Student: The target is a DUF493 domain-containing protein from uncultured Victivallis sp.: MSEEPMKIRGEELKFPVDWEYRIIVDAAREENVRKEVEGCLRSHGISPTIHEGLHSGGGKYRTLKVPVTLLDRGMMDSLSADLAKIEGVKFLL

The starting antibody Fv, numbered sequentially along each chain, is: VH: QVQLQQSGAELVKPGASVKISCKASGYSFERHFWNWVKQRPGKGLEWIGQILLAIDLINYNGKFKGKATLTADKSSSTAYMQFSSLTSEDSAVYFCARSDGLFLFGMAYWGQGTTLTVSS VL: DIQMTQTTSSLSASLGDRVSISCRASQDVHKSVNWYQQKPDGTVKLLIHYASILKSGVPSRFSGSGFGTDYSLTITNLEQEDIATYFCQQDRDDVQTFGAGTKLEIK

Folding the sequences together gives this model.
């Protein structure tokens, strides 16, 4: 298993920060992943807003764009970890 | 420290093909976006495309679709860009650049550039 | 594709000055704007990502701001080493685009 840098490189982040997650998902699973993302956002006290991006990888993937206001680093870290665990999420940006 | 080492300058004739390499240090090669950027002499930067090997995702600027082909080899930690059907308009410096993964979208690491000269 | 417009192609200022470089997107890019510095020797360096987040190791006299379609890079206390061309770039879309660049000269 490769050792990945775990820390966010933007040590100079000033909270609160308006952020937009980019969640790359299997196009075939998009609807289910969207529902799981909405549930994840609600569990963090966030009213969900999810925008679709363009198809990528020749249509194999969809990118969900999720604007959030991140209140502190603890919130950022926990929300990012929960989003990354959702089945069908291929990559979280 | 991430370092990107690009292959050397190329002098080619119109109609030829060329393949430029970008060897990366560091780990998790497959989990980063590897971008390619064109810069003609005295001109600005032009994004060609990117590859994310972990999920076989390749995105191209439409201007370069069919012209550039992006590939990568995890075992050698090397990204490649191949051009075909070269013309004088392709004479430029070409950069590879890495966008960091999670939370770091900008192209944080750049290669030294590869000069391509297409001359009849 | 989203167009990024830097209307000022060159800018001349004095050491110690404050300058701002503007960048306008053809549609809302939701702060997905990065700023790069290209030195005269051709080397390129990321300064700012996500409109306002300073890249680690970049001097704090650089700052970025903006929302929607309007973004700017501000440099205070200009130093000789700041002679460069500055590019904005959007990565909101899968297809990324750069502005045309603003060349900064110190008089």
């Amino acid at each position: 298993m490769s050792e990945e840098p775990m820390k966010i490189r933007g040590e100079e982040l000033k909270f609160p920060v308006d952020w937009e997650y980019r969640i790359i998902v299997d196009a075939a699973r998009e609807e289910n992943v969207r529902k799981e993302v909405e549930g994840c956002l609600r569990s963090h006290g966030i009213s969900p807003t999810i925008h679709e991006g363009l198809h990528s990888g020749g249509g194999k993937y969809r990118t969900l764009k999720v604007p959030v206001t991140l209140l502190d680093r603890g919130m950022m870290d926990s929300l990012s970890a929960d989003l990354a665990k959702i089945e069908g999420v291929k990559f979280l940006l | 420290q991430v370092q990107l080492q690009q292959s050397g300058a190329e002098l080619v004739k119109p109609g030829a093909s060329v393949k430029i390499s970008c060897k990366a240090s560091g780990y998790s090669f497959e989990r980063h976006f590897w971008n390619w950027v064109k810069q003609r002499p005295g001109k600005g930067l032009e994004w060609i495309g990117q590859i994310l090997l972990a999920i076989d995702l390749i995105n191209y600027n439409g201007k370069f679709k069919g012209k550039a082909t992006l590939t990568a080899d995890k075992s050698s930690s090397t990204a490649y860009m191949q051009f075909s059907s070269l013309t004088s308009e392709d004479s430029a410096v070409y950069f590879c650049a890495r966008s960091d993964g999670l939370f770091l979208f900008g192209m944080a690491y750049w290669g030294q550039g590869t000069t391509l000269t297409v001359s009849s | 594709d989203i167009q990024m417009t830097q209307t000022t192609s060159s800018l001349s200022a004095s050491l110690g000055d404050r300058v701002s470089i503007s960048c306008r997107a053809s549609q809302d890019v939701h702060k997905s704007v990065n700023w790069y510095q290209q030195k005269p020797d051709g080397t390129v360096k990321l300064l700012i990502h996500y409109a306002s987040i300073l890249k680690s190791g970049v001097p704090s006299r650089f700052s970025g701001s903006g929302f929607g379609t309007d973004y700017s890079l501000t440099i205070t206390n200009l130093e000789q080493e700041d002679i460069a061309t500055y590019f904005c770039q959007q990565d909101r879309d899968d297809v990324q685009t750069f502005g045309a660049g603003t060349k900064l000269e110190i008089k």

Tutor: Every structure and effect on binding here is a computed prediction, not a measurement.

Student: What does heavy I55A/L102I do?

Tutor: Heavy I55 rests against target I24, Y61 and K90, with a backbone hydrogen bond to Y61, while heavy L102 grazes target L92 and L93. Predicted affinity falls, so the start remains the running best. No reliable pose emerges. Alanine may be too small to replace isoleucine, but this pair cannot separate the edits.

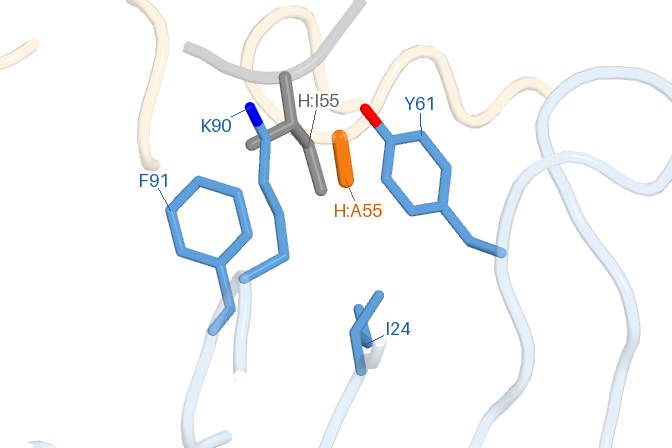
Heavy I55A beside target I24, Y61, K90 and F91, with the old side chain gray, the new one orange and target residues blue. Each close-up shows one of several predicted models, with close polar atoms joined by dashes; the text goes by what most predictions agree on, which may be fewer bonds.

Student: And heavy L102I with light D94T?

Tutor: Heavy L102 has those same faint contacts, and light D94 skims target H55, S56 and T63. Computed binding holds level, and neither edit is kept. Heavy I102 settles against target L92 and L93, and light T94 bonds to the target H55 backbone, but light K31 loses its salt bridge to target D18. L102I looks tolerable, which points toward I55A in the previous loss.

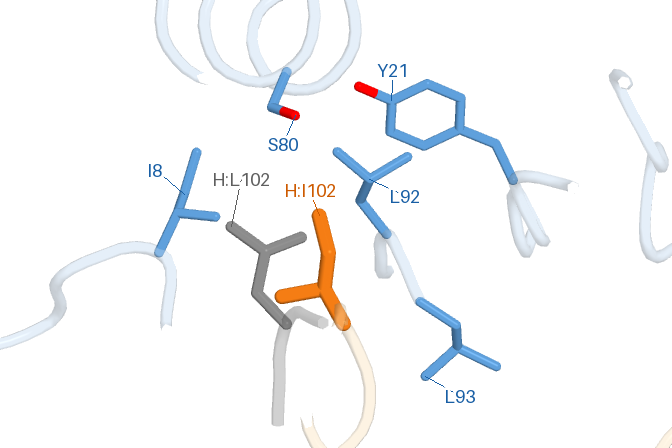
Heavy L102I among target I8, Y21, L92 and L93.

Student: What about heavy F105Q with light H30I?

Tutor: Heavy F105 lies against target W19, R22 and L93, and light H30 against target E20. Predicted affinity is about unchanged, so the start stays. The glutamine retains only R22, and the isoleucine hardly reaches E20. The contacts don't explain why this thinner packing is tolerated.

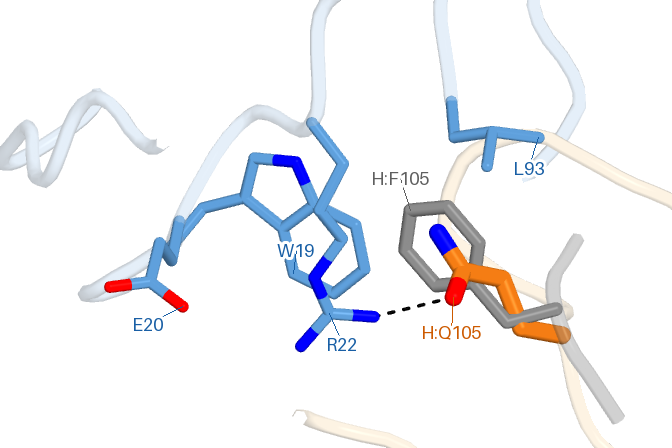
Heavy F105Q with target W19, E20, R22 and L93.

Student: How does heavy I55V with light R92Y fare?

Tutor: Heavy I55 covers the target's I24 and Y61 patch. Light R92 forms a salt bridge with target E20 and contacts target K65 despite their like charges. The modelled interface deteriorates, and the variant is dropped. Valine keeps the backbone bond but leans on target K90 and F91, leaving I24, while tyrosine keeps K65 without the salt bridge. Either loss could matter.

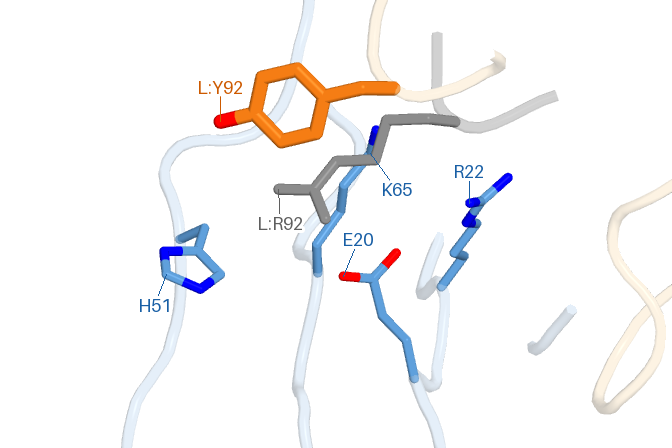
Light R92Y near target E20, R22, H51 and K65.

Student: And heavy I55T/N59L?

Tutor: Heavy I55 sits on that same patch, and heavy N59 brushes target S56 and G57. Computed binding goes down, so both edits are discarded. There is no dependable pose, though smaller, polar threonine plausibly suits the hydrophobic patch poorly.

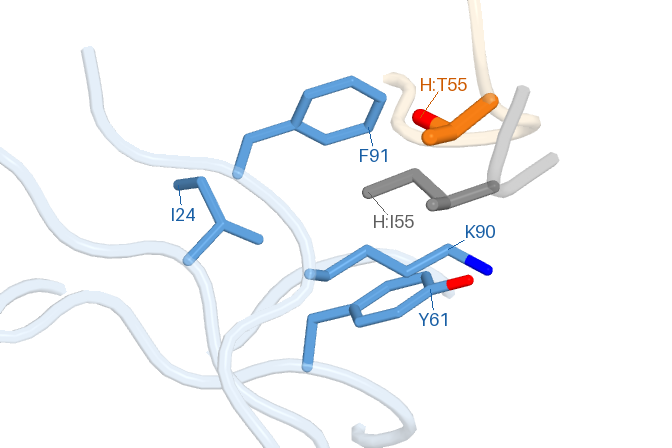
Heavy I55T beside target I24, Y61, K90 and F91.

Student: What happens with heavy L57P?

Tutor: Heavy L57 leans on target S56. Predicted affinity falls sharply, and leucine stays. The binder cannot be placed with confidence. Proline restricts the backbone and lacks an amide hydrogen, so it may distort CDR-H2, the loop that also carries heavy I55.

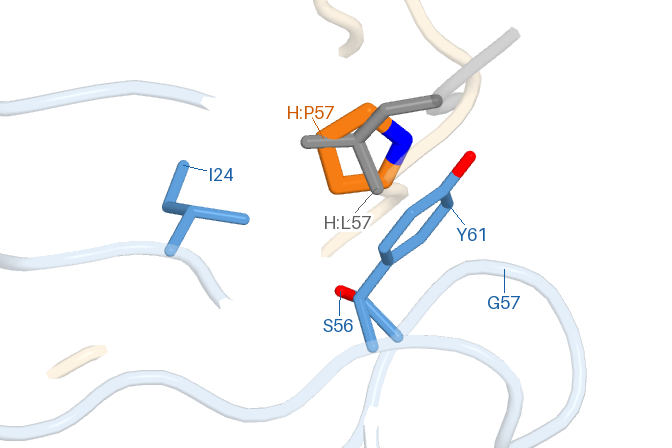
Heavy L57P near target I24, S56, G57 and Y61.

Student: What about light D91E?

Tutor: Light D91 holds target R22 through a salt bridge and a backbone hydrogen bond. Computed binding is much the same, and the edit is not adopted. Glutamate keeps the salt bridge, although the backbone bond and light S32's bond to R22 disappear. Preserving the charge may be enough here.

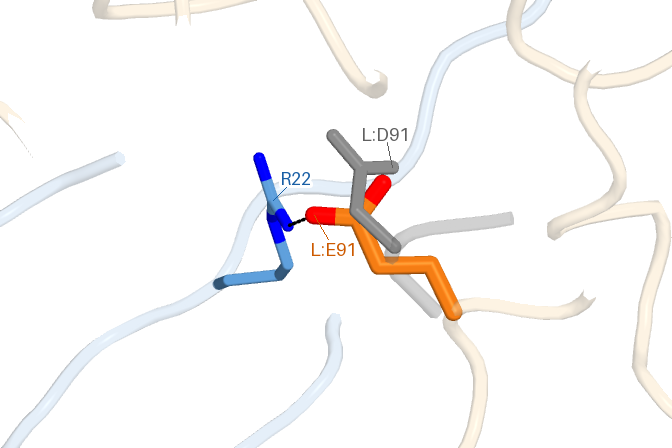
Light D91E with target R22.

Student: And heavy Y27K?

Tutor: Heavy Y27, in CDR-H1, has no lasting target contact in the running best. The modelled interface is no better or worse, so tyrosine remains. Lysine finds no steady partner either, which probably explains the indifference.

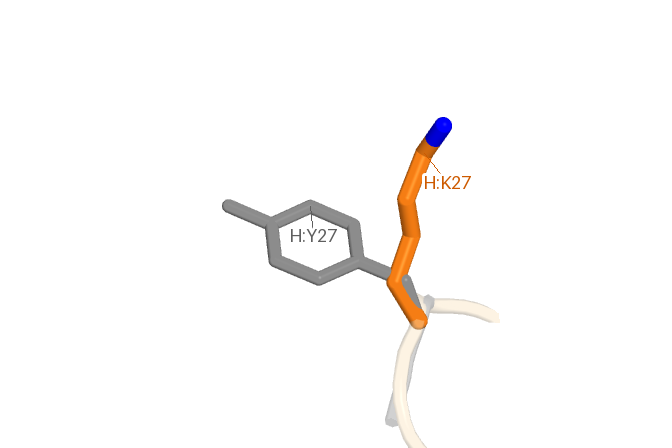
Heavy Y27K, with the old binder laid onto the new pose and no target residue near enough to draw.

Student: What comes of heavy L52P with light I53V?

Tutor: Heavy L52 touches target F91, and light I53 touches target L13. Computed binding goes down steeply, and the start stands. No trustworthy pose is available. Proline may again disturb CDR-H2, but the shorter light-chain residue could contribute.

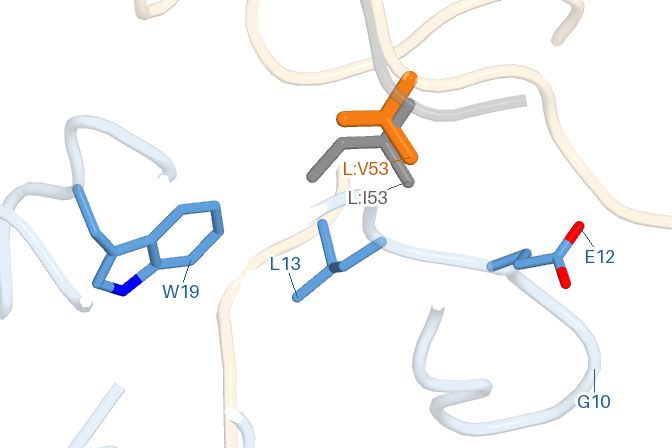
Light I53V near target G10, E12, L13 and W19.

Student: How about heavy L102F/F103G?

Tutor: In CDR-H3, L102 only grazes target L92 and L93, while F103 nestles against target I8, W19, Y21 and M76. Predicted affinity rises, making this the running best. The pose shifts: heavy F102 now meets target M6, K7, I8 and W19, and heavy G103 just brushes target L93. Heavy L104 also gains target R22, and light I53 gains target V17. Glycine may let the loop present its ring from the neighbouring position, though neither edit is tested alone.

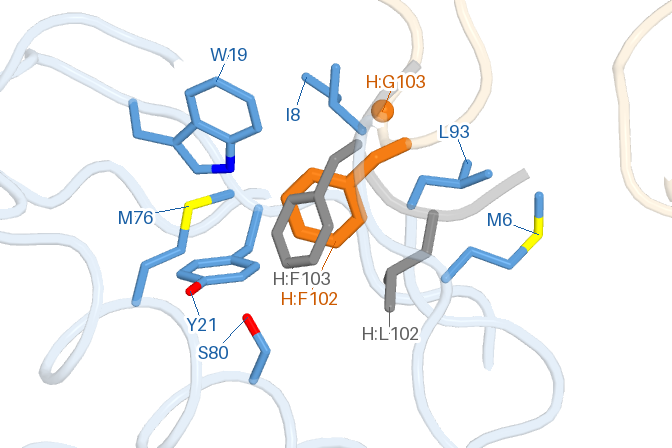
Heavy L102F/F103G among target M6, I8, W19, Y21, M76 and L93.

Student: What does light R92W do on that background?

Tutor: In this pose, light R92 lies against the similarly charged target K65, with a backbone hydrogen bond, and no longer pairs with target E20. The modelled interface improves, and the edit is carried forward. Tryptophan keeps the packing and bond to K65 and adds target H51. It probably helps by removing repulsion and offering a broad ring. The earlier tyrosine also removed the charge, but it cost a salt bridge and came with heavy I55V.

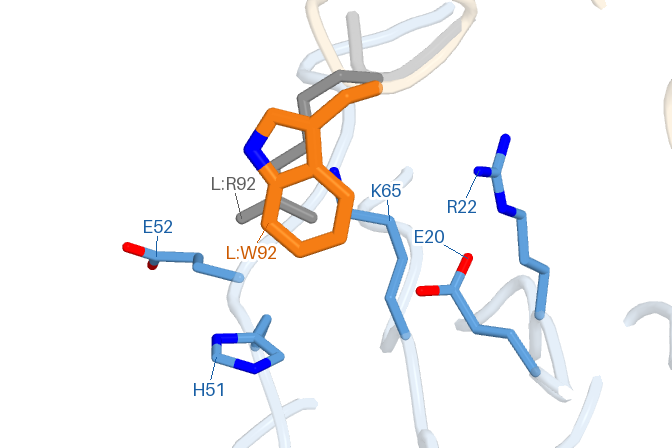
Light R92W beside target E20, R22, H51 and K65.

Student: And light Y50M?

Tutor: Light Y50 spreads across target D18, W19 and E20. Predicted affinity falls, so tyrosine is retained. Methionine makes only glancing contact with that stretch, suggesting that a flat ring covers this strand better than a slender, flexible chain.

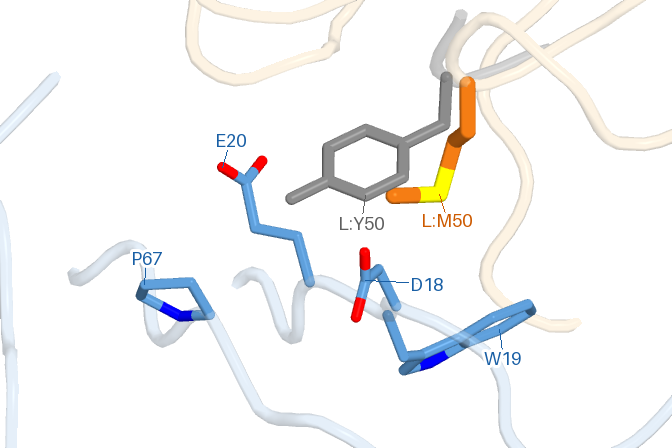
Light Y50M with target D18, W19, E20 and P67.

Student: What about heavy I55N/L57P?

Tutor: Heavy I55 now contacts target I24, Y61 and F91, and heavy L57 contacts target S56 and Y61. The modelled interface deteriorates badly, and the running best stands. Asparagine has no stable contact and proline scarcely reaches I24, although heavy D56 gains a salt bridge to target K60. The loop seems to lose its hydrophobic hold. Since L57P was already damaging alone, asparagine's share is unclear.

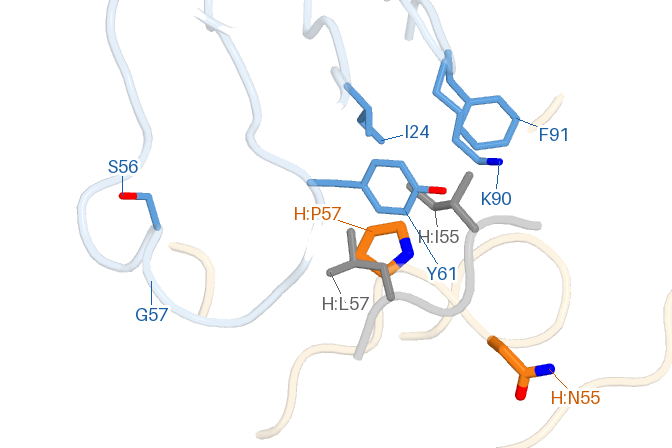
Heavy I55N/L57P near target I24, S56, Y61 and F91.

Student: How does heavy F105H with light K55Y turn out?

Tutor: Heavy F105 rests on target R22 and L93, and light K55 forms a salt bridge with target E11. Computed binding hardly moves, and the pair is set aside. Histidine hydrogen-bonds to target R22 and the E20 backbone, while the tyrosine makes no steady contact. The new bonds and the lost salt bridge may cancel.

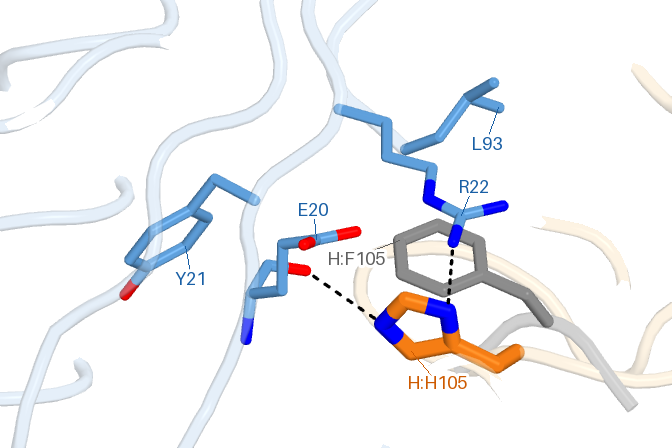
Heavy F105H with target E20, Y21, R22 and L93.

Student: And heavy S28N/F105H?

Tutor: Heavy S28 has no regular target partner, and heavy F105 again starts on target R22 and L93. Computed binding goes up, and this becomes the running best. Histidine keeps that packing and bonds to the target E20 backbone, while asparagine skims target S2, E3 and E4. A ring that also hydrogen-bonds may pay off when light K55 is preserved, but S28N could contribute too.

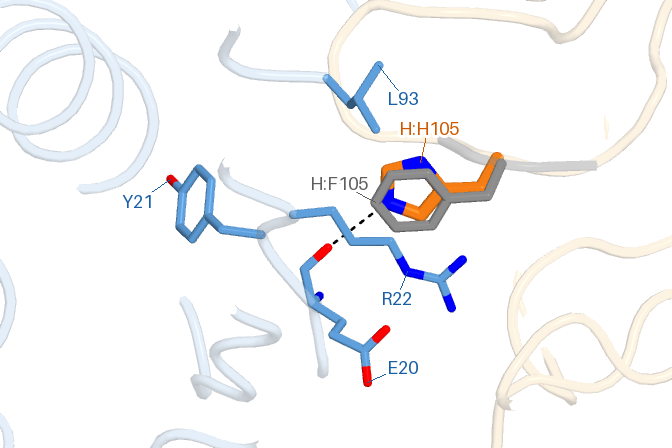
Heavy F105H beside target E20, Y21, R22 and L93.

Student: What does heavy F102W do?

Tutor: Heavy F102 now lies against target K7 and R9. Predicted affinity stays about level, so phenylalanine remains. Tryptophan contacts target E4, M6 and R9, apparently exchanging partners along the target's N-terminal segment without a net benefit.

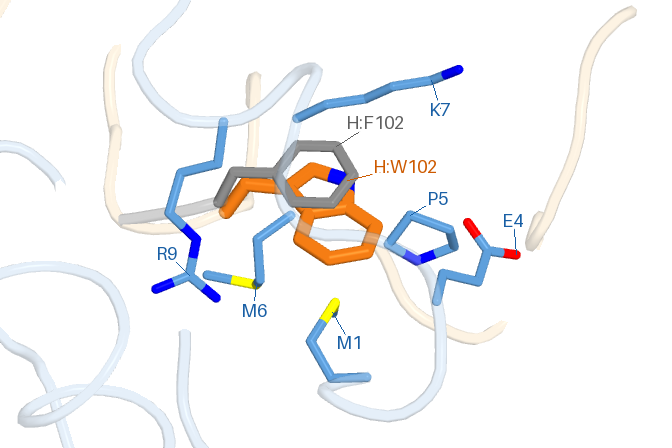
Heavy F102W among target E4, M6, K7 and R9.

Student: Which design is best overall?

Tutor: The one carrying heavy S28N/L102F/F103G/F105H and light R92W. Its predicted affinity is far above the start's, and its interface is modelled with confidence. Its sequence is: VH: QVQLQQSGAELVKPGASVKISCKASGYNFERHFWNWVKQRPGKGLEWIGQILLAIDLINYNGKFKGKATLTADKSSSTAYMQFSSLTSEDSAVYFCARSDGFGLHGMAYWGQGTTLTVSS VL: DIQMTQTTSSLSASLGDRVSISCRASQDVHKSVNWYQQKPDGTVKLLIHYASILKSGVPSRFSGSGFGTDYSLTITNLEQEDIATYFCQQDWDDVQTFGAGTKLEIK

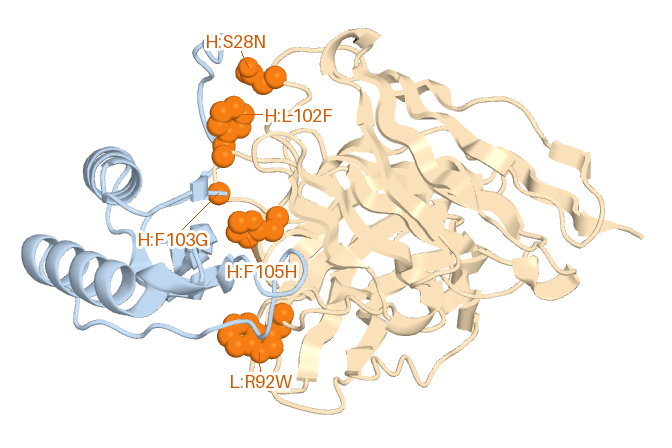
The final complex, with the target pale blue, the binder pale orange and side chains that differ from the start as orange spheres.

Student: So what does this target want from a binder?

Tutor: The predictions favor hydrophobic side chains at heavy 52, 55 and 57, covering target I24, Y61 and F91. In CDR-H3, they favor an aromatic ring at 102 paired with glycine at 103, reaching the target's N-terminal segment while heavy L104 meets target W19. Histidine at heavy 105, favored alongside heavy N28, combines packing with a bond to the target E20 backbone.

On the light chain, they favor tyrosine at 50 over the target strand from D18 to E20, and tryptophan at 92 against target H51 and K65. Complementary charges complete the modelled interface, with light K31 facing target D18 and an acidic residue at light 91 facing target R22.

They argue against proline in CDR-H2, most clearly at heavy 57, and against trading light Y50's ring for methionine. Smaller or polar residues at heavy 55 also look risky, although each appears only alongside another edit.